Student: The target is a MerR family transcriptional regulator from Cytobacillus, possibly just one domain. Where does our 82-residue minibinder sit on it?

Target: MSDLRFIEECKLLHLPLEEIKRKLEMKTKREIQTGEVEKHINAVTLQIKQLHQEIAVLMPLINTLDDEQKDGFSKKLTIESTALLRSLSDLTS

Starting binder: VYRIIRRGLEATERQLKALKNALKAELRRFEAKEAEPDDDDEEEERDRRAIKVIKTLIRIVEKLINLIKTILKIIELLAALN

Predicted structure:
């Protein structure tokens, strides 16, 4: 939407010049921020896709470990996972 | 509202960074062990498999941290739009 059309709409509402300037500045700021949000949403989508690909690589690698190695990793991951779940539980309380 | 979600995500980021550091410490332990002279080829193979798993876990944790940071940025921008 062009700035000329926006200015004409403000004049139809009989807004003073100072208010028109302020509204135009706020419109431009909002458009810039909306573009930034869209950019970061697109980044989240890519990050989730890349994460899914890494998990797909991890699954067969785990199957190459012997039972002793699997048990060791499970114990370490459980410790850190418990700490993570505790942090998330605080969000729900 | 956004404050509660932000606080929780920041706590999650701290826990993921701690996990990353623990995984990196474990990787250094295995890499130091691999560098030593060793006449057990089976032990060396076990260590190589463990190293591959640890490296992949580190990549996953790094991607999770970056995802949390990106979500925090979105929350910040959305709060500013109000």

Tutor: Along a helical surface of hydrophobic patches bordered by polar residues. Binder helix 2 runs from target Q69 and F73 past L58 and V44 to R30, while helix 1 meets target K76, E80 and L84. All structures and binding effects here are computed and would need experimental confirmation.

Student: What does E10R/R46K do to the binder?

Tutor: Predicted binding is about the same, so the starting design remains the incumbent, our best so far. Helix 1 position 10 makes no steady contact either way. On helix 2, lysine keeps arginine's links to target D66 and Q69 but loses the salt bridge to E68, which seems dispensable.

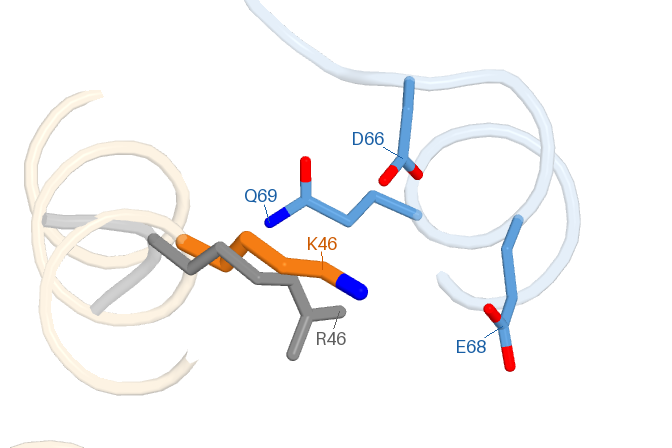
R46K beside target D66, E68 and Q69, with the old side chain gray, the new one orange and target residues blue. Throughout, dashed lines are the polar contacts of just the one model drawn; the text counts only contacts that most of the models share.

Student: And L19R/R59I?

Tutor: Predicted binding is weaker, with no reliable placement on the target. L19, on helix 1, lay against target E80, and R59, on helix 2, formed a salt bridge with target E54. Isoleucine cannot make that bridge, but either substitution could be responsible.

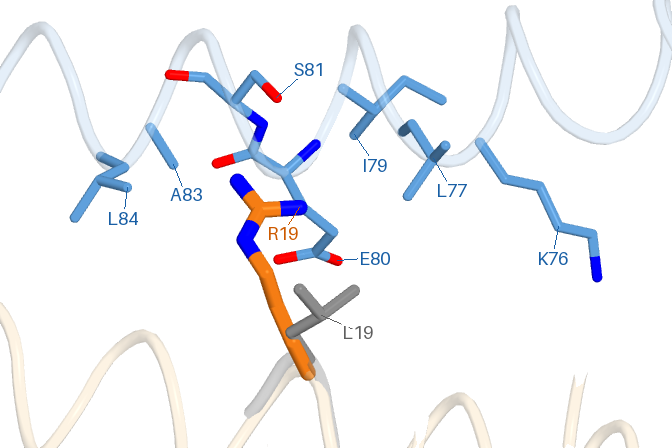
L19R laid onto the incumbent's pose, near target L77, E80 and L84.

Student: What about R49I on helix 2?

Tutor: It weakens predicted binding and leaves the pose uncertain. R49 rested on target T64 and hydrogen-bonded to its backbone. Isoleucine has no side-chain donor, which plausibly explains the loss.

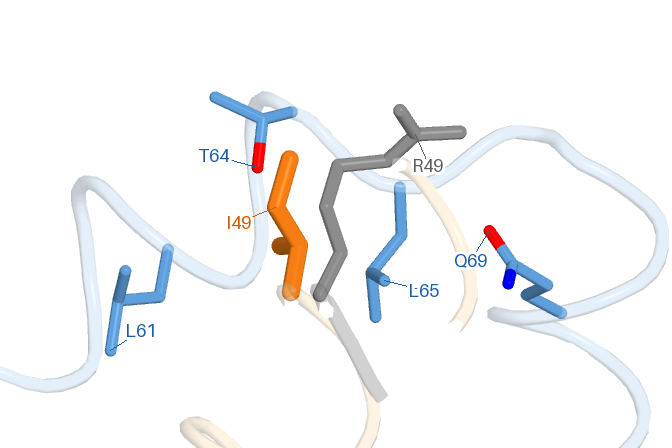
R49I with target L61, T64, L65 and Q69.

Student: How does N66Q fare?

Tutor: Predicted binding hardly changes. Both amides only graze target Q47 from helix 2, so the extra length appears to add nothing.

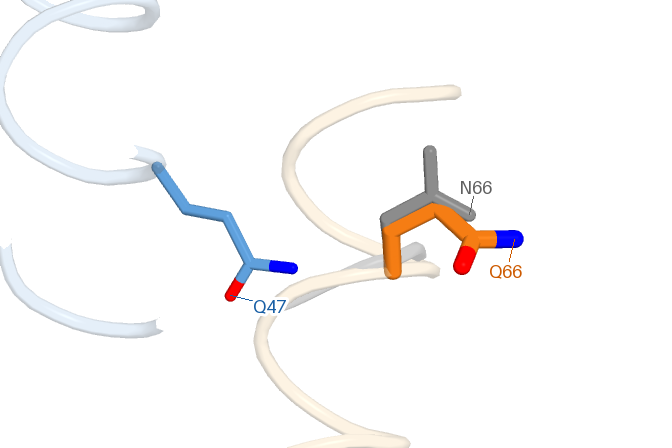
N66Q beside target Q47.

Student: What happens with L19M/I60K?

Tutor: Predicted binding is far weaker, and no dependable pose emerges. L19 touched target E80, while I60, midway along helix 2, nestled among target L51, E54, I55 and L58. Burying a charge in that mostly hydrophobic patch could be costly, though this pair alone cannot show it.

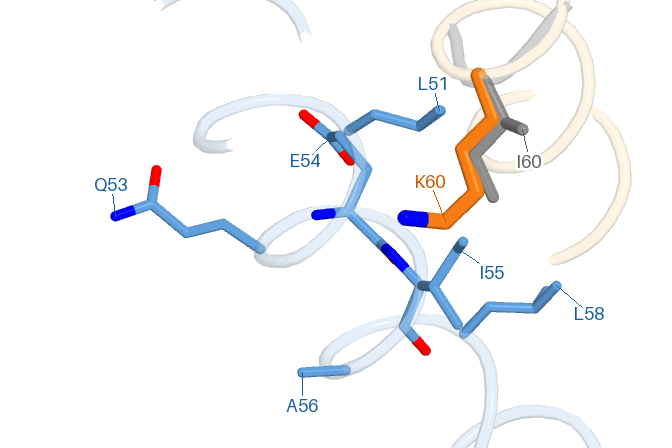
I60K laid onto the incumbent's pose, among target L51, E54, I55 and L58.

Student: And L19M alone?

Tutor: Predicted binding holds roughly level, and the incumbent stays. Methionine lies against target E80 as leucine did, although binder Q15 loses touch with target L84. That points to I60K as the main problem in the previous variant.

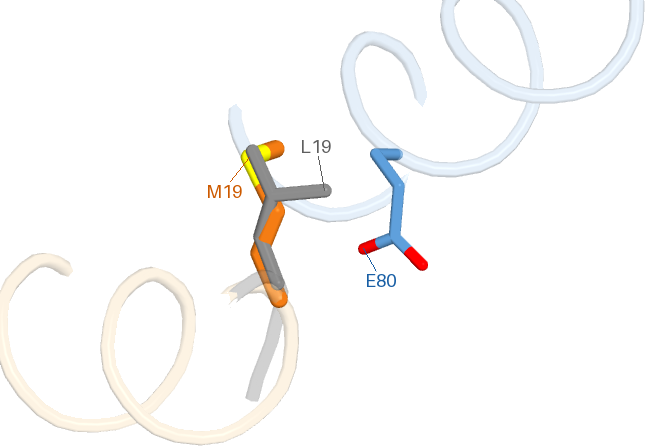
L19M against target E80.

Student: What does L16A do?

Tutor: It makes predicted binding far stronger and becomes the incumbent. L16, on helix 1, had no steady target contact, and alanine just brushes target L84. The larger changes lie elsewhere: binder T12 now meets target S87, L88 and L91, while binder L64 leaves target L51. Removing bulk may let helix 1 settle closer.

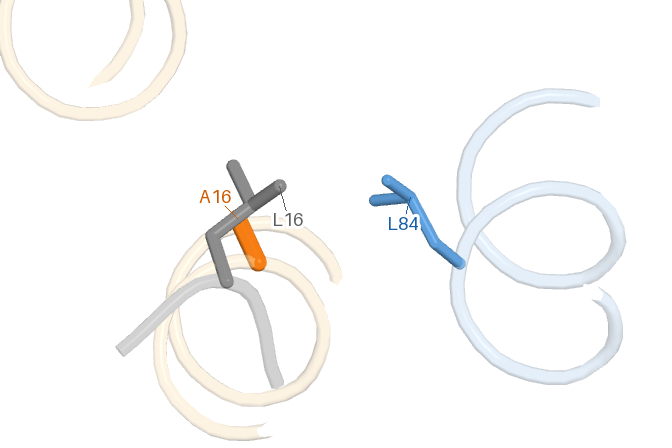
L16A near target L84.

Student: On that background, what about K52F?

Tutor: Predicted binding comes out weaker. Lysine and phenylalanine both lean on target L61 from helix 2, so the contacts don't explain the drop.

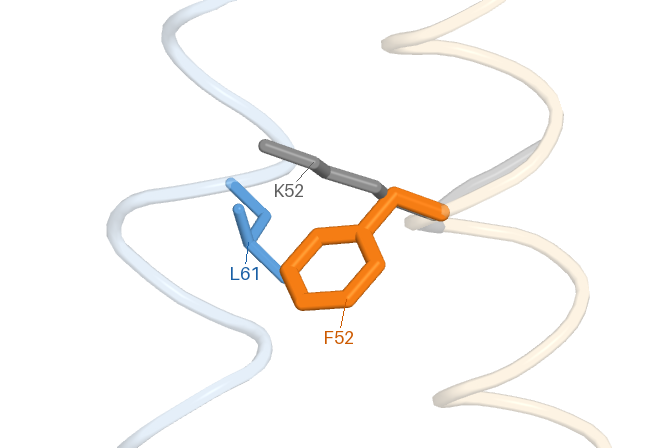
K52F against target L61.

Student: And I60V?

Tutor: There is little change in predicted binding, so it isn't kept. Valine holds target E54 and I55 and trades L58 for L51. Binder L19 also gains target L77, and binder T56 gains target L61. The patch seems to accept a smaller hydrophobic residue.

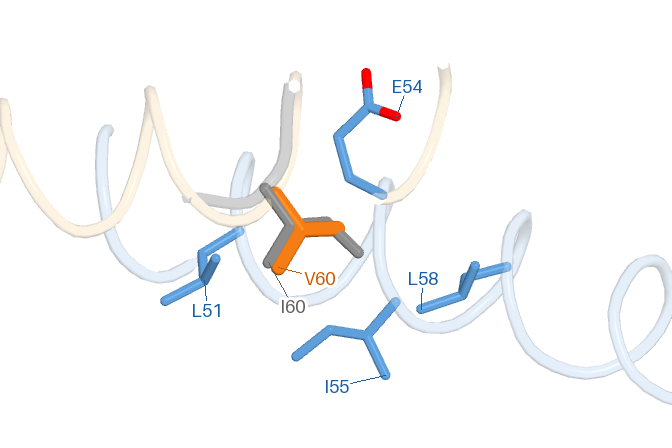
I60V among target L51, E54, I55 and L58.

Student: How does V53Q/L81F do?

Tutor: Predicted binding is much weaker, without a trustworthy pose. On helix 2, V53 sat against target L61 and L65, while L81 met target R30 and Q33, with a backbone hydrogen bond to R30. A polar amide may suit those leucines poorly, or the ring may crowd the helix end; the effects can't be separated.

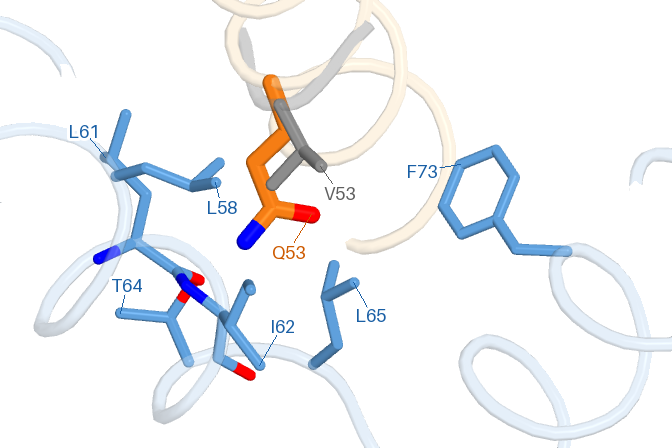
V53Q laid onto the incumbent's pose, near target L61, L65 and F73.

Student: What about L19R/T70M?

Tutor: Far weaker binding is predicted, and the binder's position is unresolved. L19 contacted target E80. T70, on helix 2, fitted against target H40 and V44 and hydrogen-bonded to Q47, and methionine lacks its hydroxyl. L19R has now appeared in two weaker variants, but never alone, so blame stays uncertain.

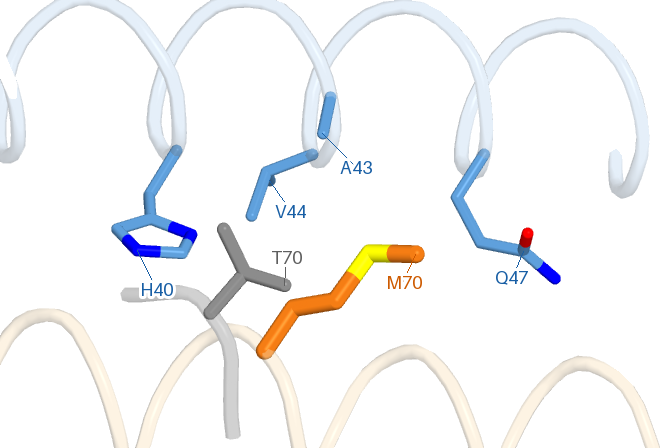
T70M with target H40, A43, V44 and Q47.

Student: And L19A/V53M?

Tutor: This pair makes predicted binding much weaker, with no convincing arrangement of the complex. Alanine shortens the side chain facing target E80, while methionine lengthens the one against target L61 and L65. Lost packing, crowding or both could be at work.

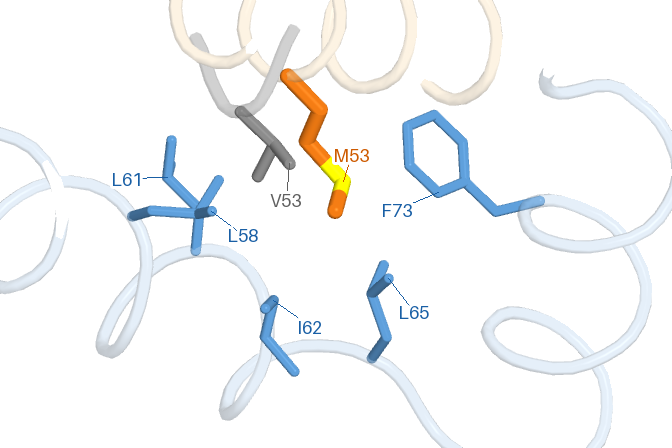
V53M near target L58, L61, L65 and F73.

Student: What does R29E do?

Tutor: Predicted binding is essentially unchanged, and the incumbent stands. R29, on helix 1, put a positive charge near target K76. Glutamate removes that like-charge pairing but makes only glancing contact, perhaps too peripheral to matter.

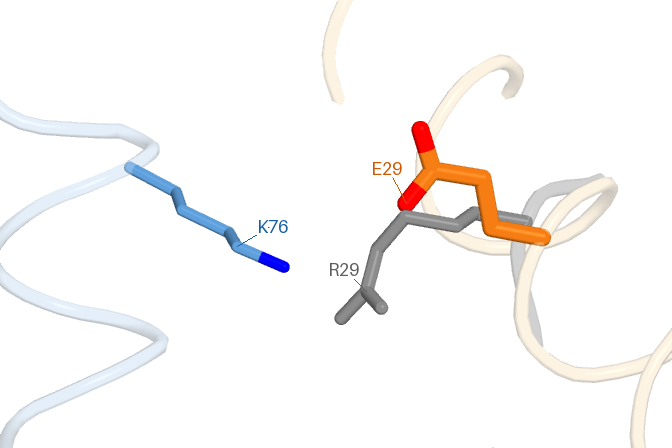
R29E near target K76.

Student: How about G8K/Q15D?

Tutor: Predicted binding is stronger, making this the incumbent. On helix 1, G8 scarcely reached target L91; lysine lies against target D90 and L91 and hydrogen-bonds to the D90 backbone. Aspartate keeps glutamine's contacts with target A83 and L84 and adds a hydrogen bond to S87. Both plausibly help, but neither is tested alone.

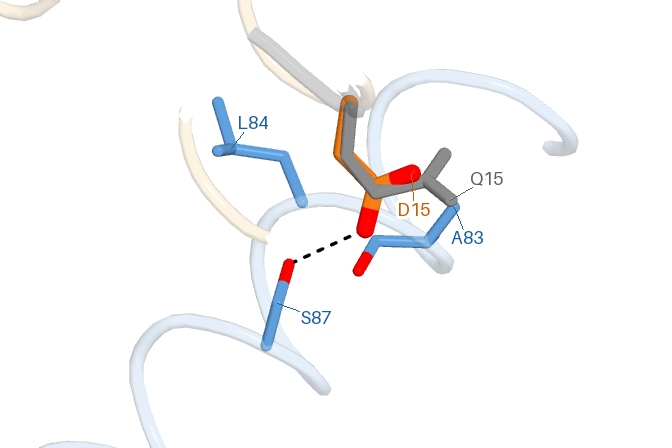
Q15D with target A83, L84 and S87.

Student: What does L19A do on that design?

Tutor: It gives weaker predicted binding. Leucine rested against target E80, whereas alanine only skims E80 and L84. Since methionine was tolerated earlier, this position seems to need a sizeable nonpolar side chain.

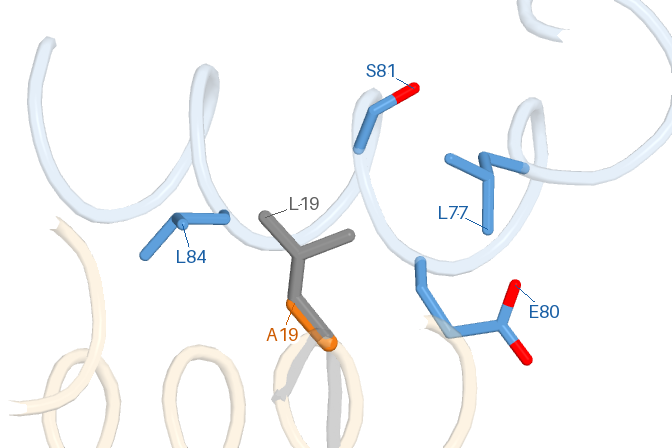
L19A near target L77, E80, S81 and L84.

Student: And I60V/L67Q?

Tutor: Predicted binding is far weaker, and the pose shifts. On helix 2, L67 fitted against target V44, Q47 and I48; glutamine only grazes these and L51. Valine at 60 retains just target I55. Binder L64 gains target I48 and L88, but helix 1 loses contacts at T12, A22 and E26. I60V alone was neutral on an earlier incumbent, so a polar group in L67's hydrophobic niche is the likelier cause.

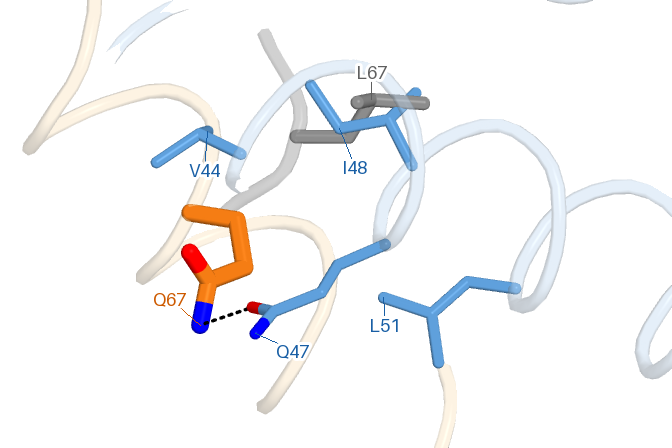
L67Q among target V44, Q47, I48 and L51.

Student: What about L57M?

Tutor: It leaves predicted binding much as it was and isn't kept. Both side chains reach target L58 from helix 2, so they appear interchangeable here.

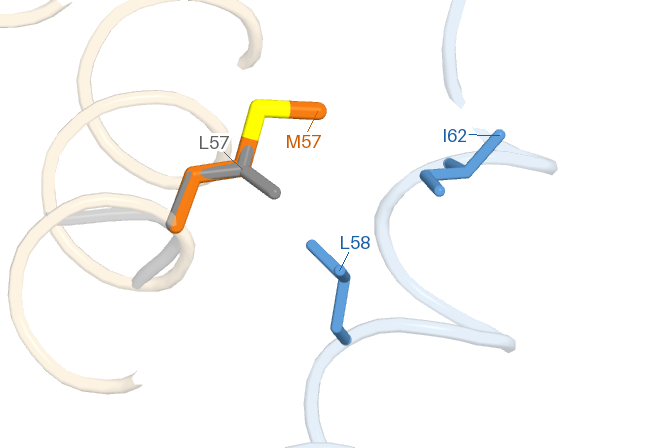
L57M near target L58 and I62.

Student: Which design is best overall?

Tutor: The one carrying G8K/Q15D/L16A, with a confidently modelled interface and far stronger predicted binding than the start.

Final binder: VYRIIRRKLEATERDAKALKNALKAELRRFEAKEAEPDDDDEEEERDRRAIKVIKTLIRIVEKLINLIKTILKIIELLAALN

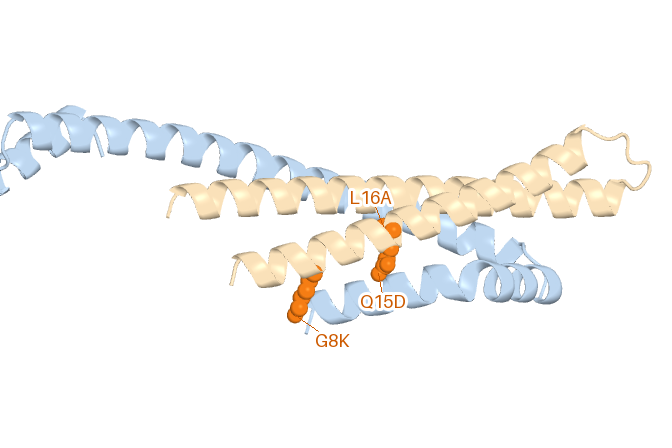
The final complex, with the target pale blue, the binder pale orange and side chains that differ from the start as orange spheres.

Student: So what does this target want from a binder?

Tutor: On helix 1, the predictions favor small alanine at 16, apparently letting T12 reach target S87, L88 and L91. They favor K8 and D15 together, hydrogen-bonding to target D90 and S87, and leucine or methionine at 19 against target E80.

On helix 2, they favor hydrophobic residues facing the target's hydrophobic patches: valine at 53, leucine or methionine at 57, isoleucine or valine at 60 and leucine at 67. R49 is worth keeping for its hydrogen bond to the target backbone, while binder positions 10, 29, 46 and 66 tolerate the swaps tried.

They argue against L19A, R49I and K52F, and probably against charged or polar residues at 60 and 67. L19R and the substitutions at 53, 59, 70 and 81 appear only in pairs with weaker predicted binding, so they call for caution, though their individual costs remain unknown.